Scientist: How does a small helical binder grip a surface that mixes positive charges, histidines and exposed hydrocarbon side chains? That is the problem posed by this site on large ribosomal subunit protein bL25 from Clostridiaceae.

The target sequence is: MTRPILNVVEREETGKNSLKSFRNKGFVPGVIYGHNKDNKNVGFNKRELDRILAHYGVGSSVELKIGDKIKPALIKDIHRHIIKQHVLHMDLQELDYNEKVRVKIPVHLVNKQAVESSVSVVQQQIGELEIQAYPQYLPQAIEVDVSHMKFGEPMKVRELPICQDEHIQVLHDGEDIVALITTASKVEVAVATETEEDRLRRLY

The starting minibinder is: FREAERKLRELERELRELRRSGRLDRRAFERLNDRFEDAWDEYYARLARRGGRYADLMERMRDLYREMERYLREIEAAQ

The predicted pose of the binder on its target:
């Protein structure tokens, strides 16, 4: 997995009129939280940010380019307009390559169509997996292939491929259930309408 | 902090009154949302730069966001 590079500009302006003006110029305001450092008011190019957030979200790691320096950071919080869904603000936490970090990484089920039917659906029980690792080993997302699942046989945390990575400590009981097959209901309709943005909001 | 908390309580009360009416009023919701976003921008830098009880206030703002989102979903479901 490759971390995306996000260009960052510093800003000094705050308050609602300054933030709206900043957004009108094509930027999204944000804050970078440092480890034992003062927070920095920053901004991101809206088009560049939208491209990155199409595939990444809260819990993802990025490389911040601040002037000539590149620093790893974790996407900590995204504020979206409730109606329009565009990004209004983003918070980031600086990472230190020499320290392990605990993060919650989203779990995405793939190949559900191989086992779902009009009368059965895959129900996800764990939406995020909390792990501890050095920043360079953090995955952007955890994709779980459910094509092999059978009714009555829940998928457990210990079965996930990430548990075999020696660089990553999974902070869940191996017997915790990630997903299972259940009877189809209105739950399937709700799941079918979930979008990338809904998944990102779920990580709040 | 005191101004931010007072504004948050005002917005929380307005959402409760909107729900109590028993009608799904999209225009009233859009006006409330505009004021929520103004309040968020007005107070956000102060909350982001301070810990402690400002973190609690930020969590309350996120809770209000979720409640407003739920109300919007109810409006959309009724259409």

Colleague: Every structure and binding effect here is inferred by computation rather than observed. The binder's second helix runs along the site, from the target's Ile83 past His79 and His89 to Lys16 and Thr14. Its third helix lies against the target's stretch from Asp77 to Ile83.

Scientist: What happens in the first trial, with the binder's Ala48 to Ile?

Colleague: Predicted binding is about the same. The larger side chain touches the target's Tyr33, and the backbone hydrogen bond to the target's Asn39 survives. Isoleucine fits but brings no evident benefit, so the starting design remains the current lead.

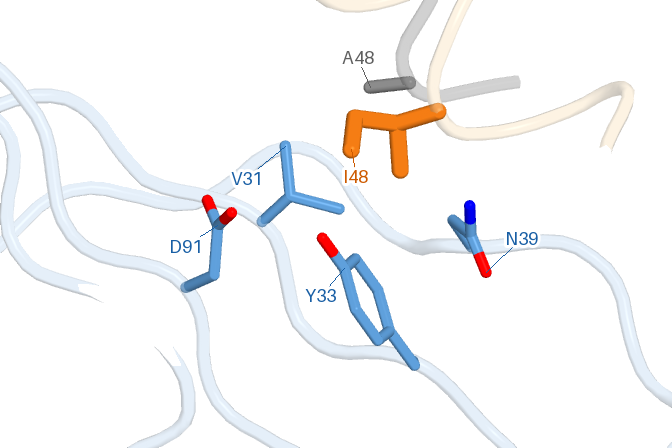
Ala48 to Ile near the target's Tyr33 and Asn39, with the old side chain gray, the new one orange and target residues blue. These views use one predicted model apiece and draw its polar contacts as dashes; some don't hold up in repeat predictions, and the text doesn't count them.

Scientist: And Phe29 to Tyr, Trp40 to Tyr and Tyr44 to Phe together?

Colleague: That variant is predicted to bind far worse, and it cannot be placed reliably on the target. In the current lead, Phe29 rests on the target's Ile83, Trp40 on His79 and His89, and Tyr44 on His89 while hydrogen bonding to Asp91. Shrinking the tryptophan or removing Tyr44's hydroxyl could be costly, but the effects cannot be separated.

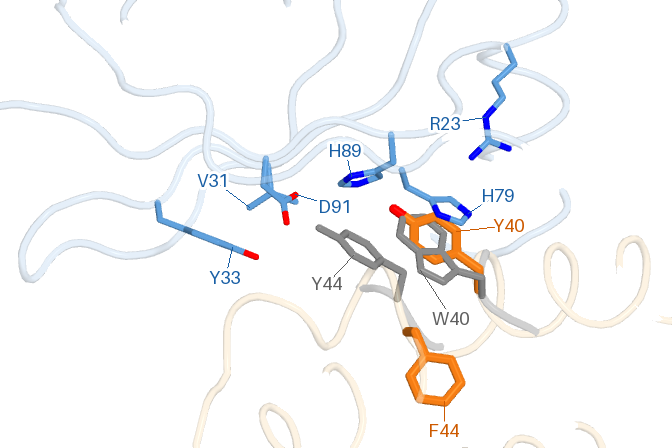
Trp40 to Tyr and Tyr44 to Phe, overlaid on the earlier pose, near the target's His79, His89 and Asp91.

Scientist: What about Asn33 to Asp, Asp38 to Gly and Arg62 to Ser?

Colleague: It is predicted to bind worse. Asp33 keeps the hydrogen bond to the target's His81 and adds bonds to the nearby backbone. However, Asp38 loses its salt bridge to the target's Lys20, Arg62 loses its own to Asp77, and the binder shifts. Those lost charge pairs may outweigh the gains, and glycine also tends to destabilize helices.

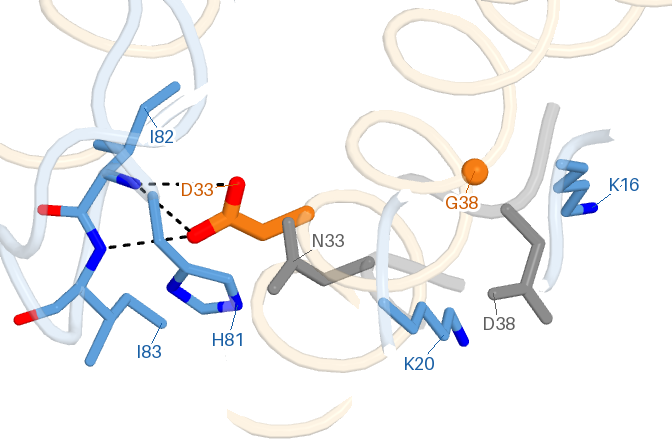
Asn33 to Asp and Asp38 to Gly, with the target's Lys16, Lys20 and His81.

Scientist: Suppose we take Glu37 to His, Ala45 to Tyr and Met68 to Leu?

Colleague: The combination is predicted to bind worse than the current lead. His37 still hydrogen bonds to the target's His79, and Leu68 still meets Ile82. Where Ala45 touched only the target's Thr14, tyrosine reaches Leu19 and Val31 and bonds to Arg11 and His89. Meanwhile, the binder's Asn33 and Ala48 lose their hydrogen bonds. The added bulk may disturb the fit, though no single substitution can be blamed.

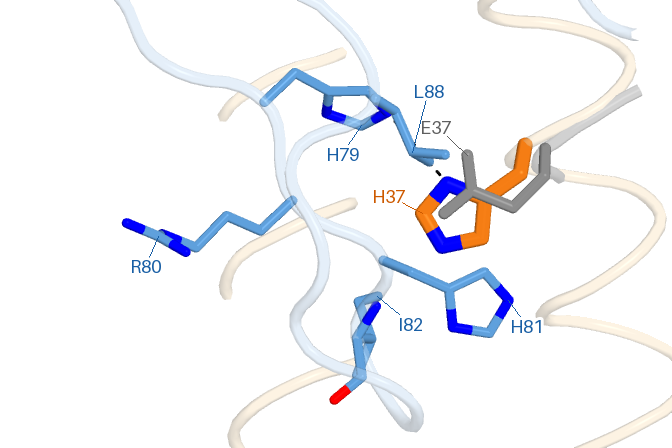
Glu37 to His beside the target's His79, His81, Ile82 and Leu88.

Scientist: How does the trial of Phe29 to Tyr, Arg49 to Glu and Arg73 to Tyr go?

Colleague: This one is predicted to bind worse. Tyr29 stays on the target's Ile83, position 49 only grazes the target with either side chain, and position 73 makes no lasting contact. The binder shifts, and its Asn33 lets go of the target's His81 and Ile83. The local contacts do not explain that movement.

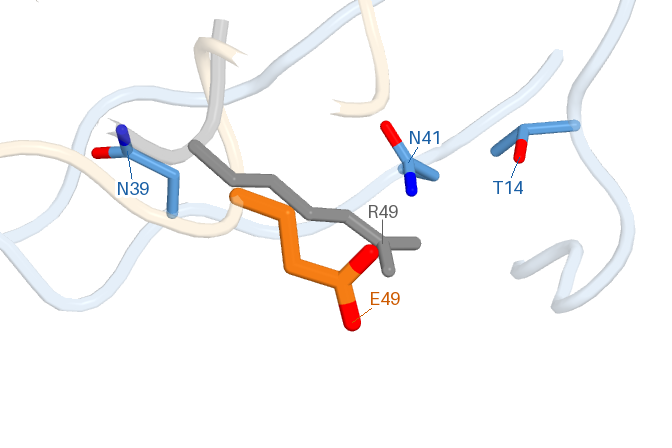
Arg49 to Glu near the target's Thr14, Asn39 and Asn41.

Scientist: What does Ala45 to Glu do alone?

Colleague: It is predicted to bind far better, and becomes the current lead. Glutamate keeps alanine's contact with the target's Thr14, extends to Leu19 and Val31, forms a salt bridge with Arg11 and hydrogen bonds to His89. The binder's Asp41 also gains a backbone hydrogen bond with the target's Lys16.

Tyrosine reached much the same neighbors, so filling space may be only part of it. Glutamate plausibly suits this spot because its flexible stem lies against nonpolar groups while its negative tip meets the arginine.

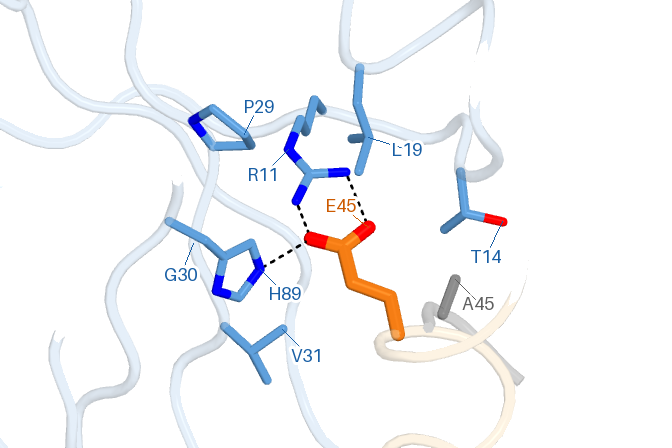
Ala45 to Glu among the target's Arg11, Thr14, Leu19, Val31 and His89.

Scientist: From that design, what about Glu37 to Lys, Tyr44 to Phe and Glu45 to Pro?

Colleague: The variant is predicted to bind far worse, with no dependable bound arrangement. Proline cannot pair with the target's Arg11 and tends to break helices. Phenylalanine cannot hydrogen bond to Asp91, and lysine reverses a charge beside the target's Leu88. Any of these could contribute.

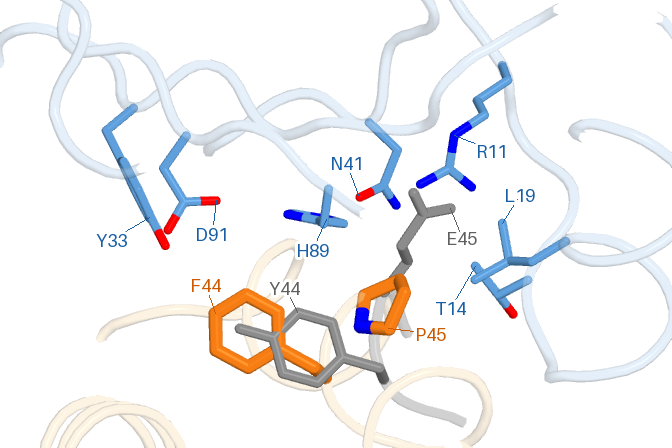
Glu45 to Pro and Tyr44 to Phe, with the target's Arg11, His89 and Asp91.

Scientist: And Trp40 to Ser by itself?

Colleague: That single substitution is predicted to bind far worse. Tryptophan spans the target's His79 and His89, whereas serine hardly reaches His79. The binder moves, and its Asp38 and Asp41 lose contact with the target's Lys16. The broad ring therefore seems to seat the helix as well as cover the histidines.

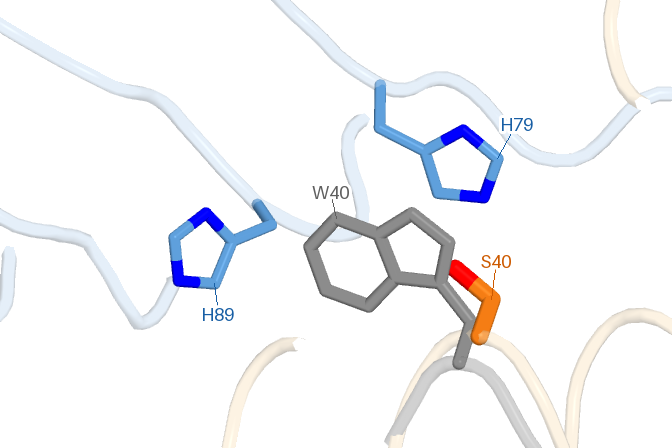
Trp40 to Ser opposite the target's His79 and His89.

Scientist: What comes of Asp41 to Phe, Tyr65 to Thr and Leu72 to Phe?

Colleague: Together they yield a design predicted to bind far worse. Phe41 finds new packing on the target's Leu88 and His89, but gives up aspartate's salt bridges to Lys20 and Arg23. Thr65 retains the target's Ile82 while losing tyrosine's contact with His79 and its hydrogen bond to the Arg80 backbone. Phe72 meets Ile82 and Ile83, as leucine does. The losses at positions 41 and 65 look the likelier causes.

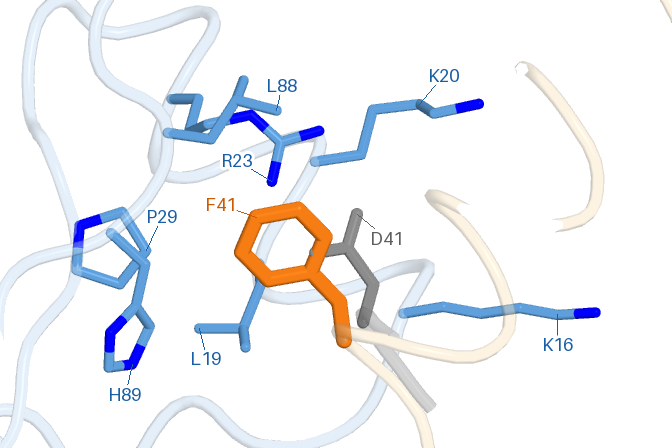
Asp41 to Phe beside the target's Lys16, Lys20, Arg23, Leu88 and His89.

Scientist: Does Glu42 to Leu matter?

Colleague: It is predicted to bind about as well as the current lead, which stays. Leucine still lies against the target's Lys16 but loses glutamate's hydrogen bond to that residue's backbone. The binder's Glu45 picks up a bond to the target's Thr14, so the lost one is either dispensable or compensated.

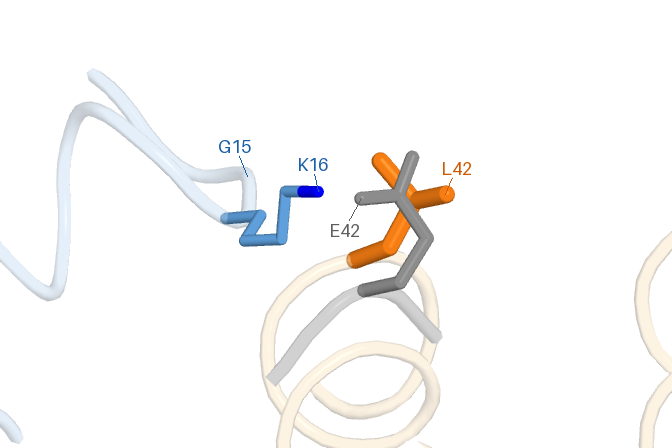
Glu42 to Leu next to the target's Gly15 and Lys16.

Scientist: How about Arg70 to Ala?

Colleague: Binding is predicted to be essentially unchanged. Neither side chain on this part of the third helix holds a lasting contact with the target, which fits that result. The current lead keeps its arginine.

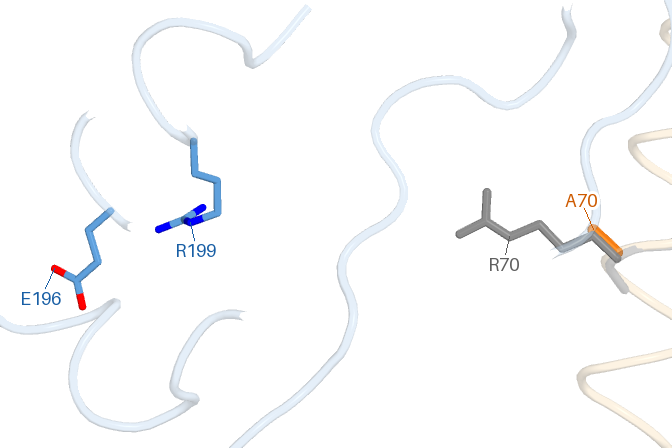
Arg70 to Ala, with the target's Glu196 and Arg199.

Scientist: And Glu69 to Gln?

Colleague: The prediction shows no real difference. Glutamine settles against the target's Ile82, which glutamate only brushes, and the bond from Glu45 to the target's Thr14 appears again. Neither is enough to displace the current lead.

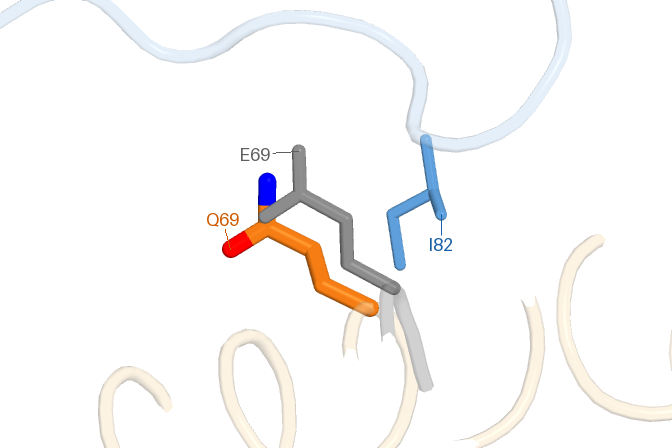
Glu69 to Gln beside the target's Ile82.

Scientist: What if Lys7 to Glu, Glu69 to Gln and Leu72 to Phe come together?

Colleague: That design is predicted to bind better, and all three substitutions are carried forward. Gln69 rests on the target's Ile82, and Phe72 replaces leucine against Ile82 and Ile83, perhaps covering them more fully. Position 7, on the first helix, has no persistent contact either way, though an acid there might suit the positively charged site at a distance.

Gln69 alone made little difference, and the Thr14 bond seen here also arose in neutral trials. That points toward Glu7, Phe72 or the combination, without singling one out.

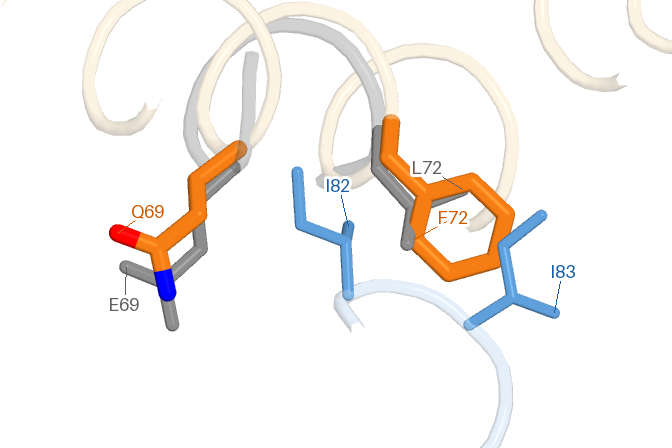
Leu72 to Phe and Glu69 to Gln against the target's Ile82 and Ile83.

Scientist: Where do Glu37 to Lys, Trp40 to Gln and Ala48 to Ile leave us?

Colleague: With a variant predicted to bind far worse. Lys37 loses glutamate's hydrogen bond to the target's His79, Gln40 scarcely touches that histidine and leaves His89, and Ile48 trades Tyr33 and Asn39 for Val31 and Asn41. As the binder shifts, its Asp41 separates from the target's Lys16 and Lys20. The resemblance to the Ser40 trial makes the missing tryptophan a strong suspect.

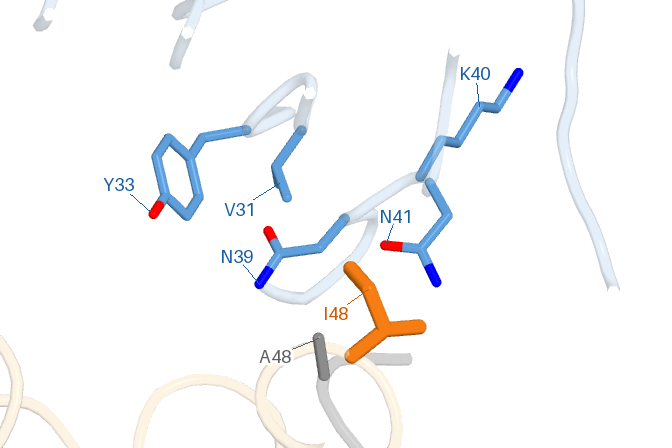
Ala48 to Ile among the target's Val31, Tyr33, Asn39 and Asn41.

Scientist: What happens on changing Gln69 back to Glu?

Colleague: It is predicted to bind much the same, so the current lead keeps glutamine. Both side chains lie against the target's Ile82 here, suggesting that charge matters little at this position.

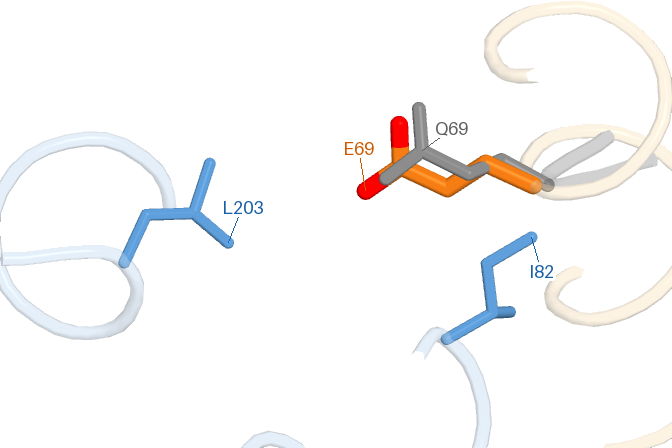
Gln69 to Glu, with the target's Ile82 and Leu203.

Scientist: Which design comes out best overall?

Colleague: The one carrying Lys7 to Glu, Ala45 to Glu, Glu69 to Gln and Leu72 to Phe. It has a confidently modelled interface and is predicted to bind far better than the start.

Its sequence is: FREAERELRELERELRELRRSGRLDRRAFERLNDRFEDAWDEYYERLARRGGRYADLMERMRDLYREMQRYFREIEAAQ

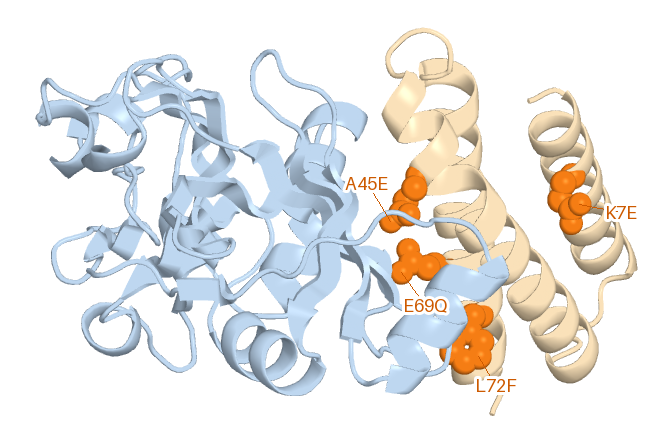
The whole final complex, with the target pale blue, the binder pale orange and side chains that differ from the start as orange spheres.

Scientist: So what does this target want from a binder?

Colleague: The predictions most clearly favor tryptophan at binder position 40, across the target's His79 and His89, and glutamate at 45, paired with Arg11.

With less certainty, since these changed only in groups, they favor acids at 38 and 41 facing the target's Lys20 and Arg23, Glu37 at His79, and Arg62 opposite Asp77. The same goes for tyrosines at 44 and 65, bonding to Asp91 and the Arg80 backbone, and nonpolar side chains at 29, 68 and 72 around Ile82 and Ile83. Positions 42, 48, 69 and 70 tolerate the single substitutions tried.

The predictions argue against shrinking Trp40, putting glycine or proline in the second helix, or giving up salt bridges for extra packing.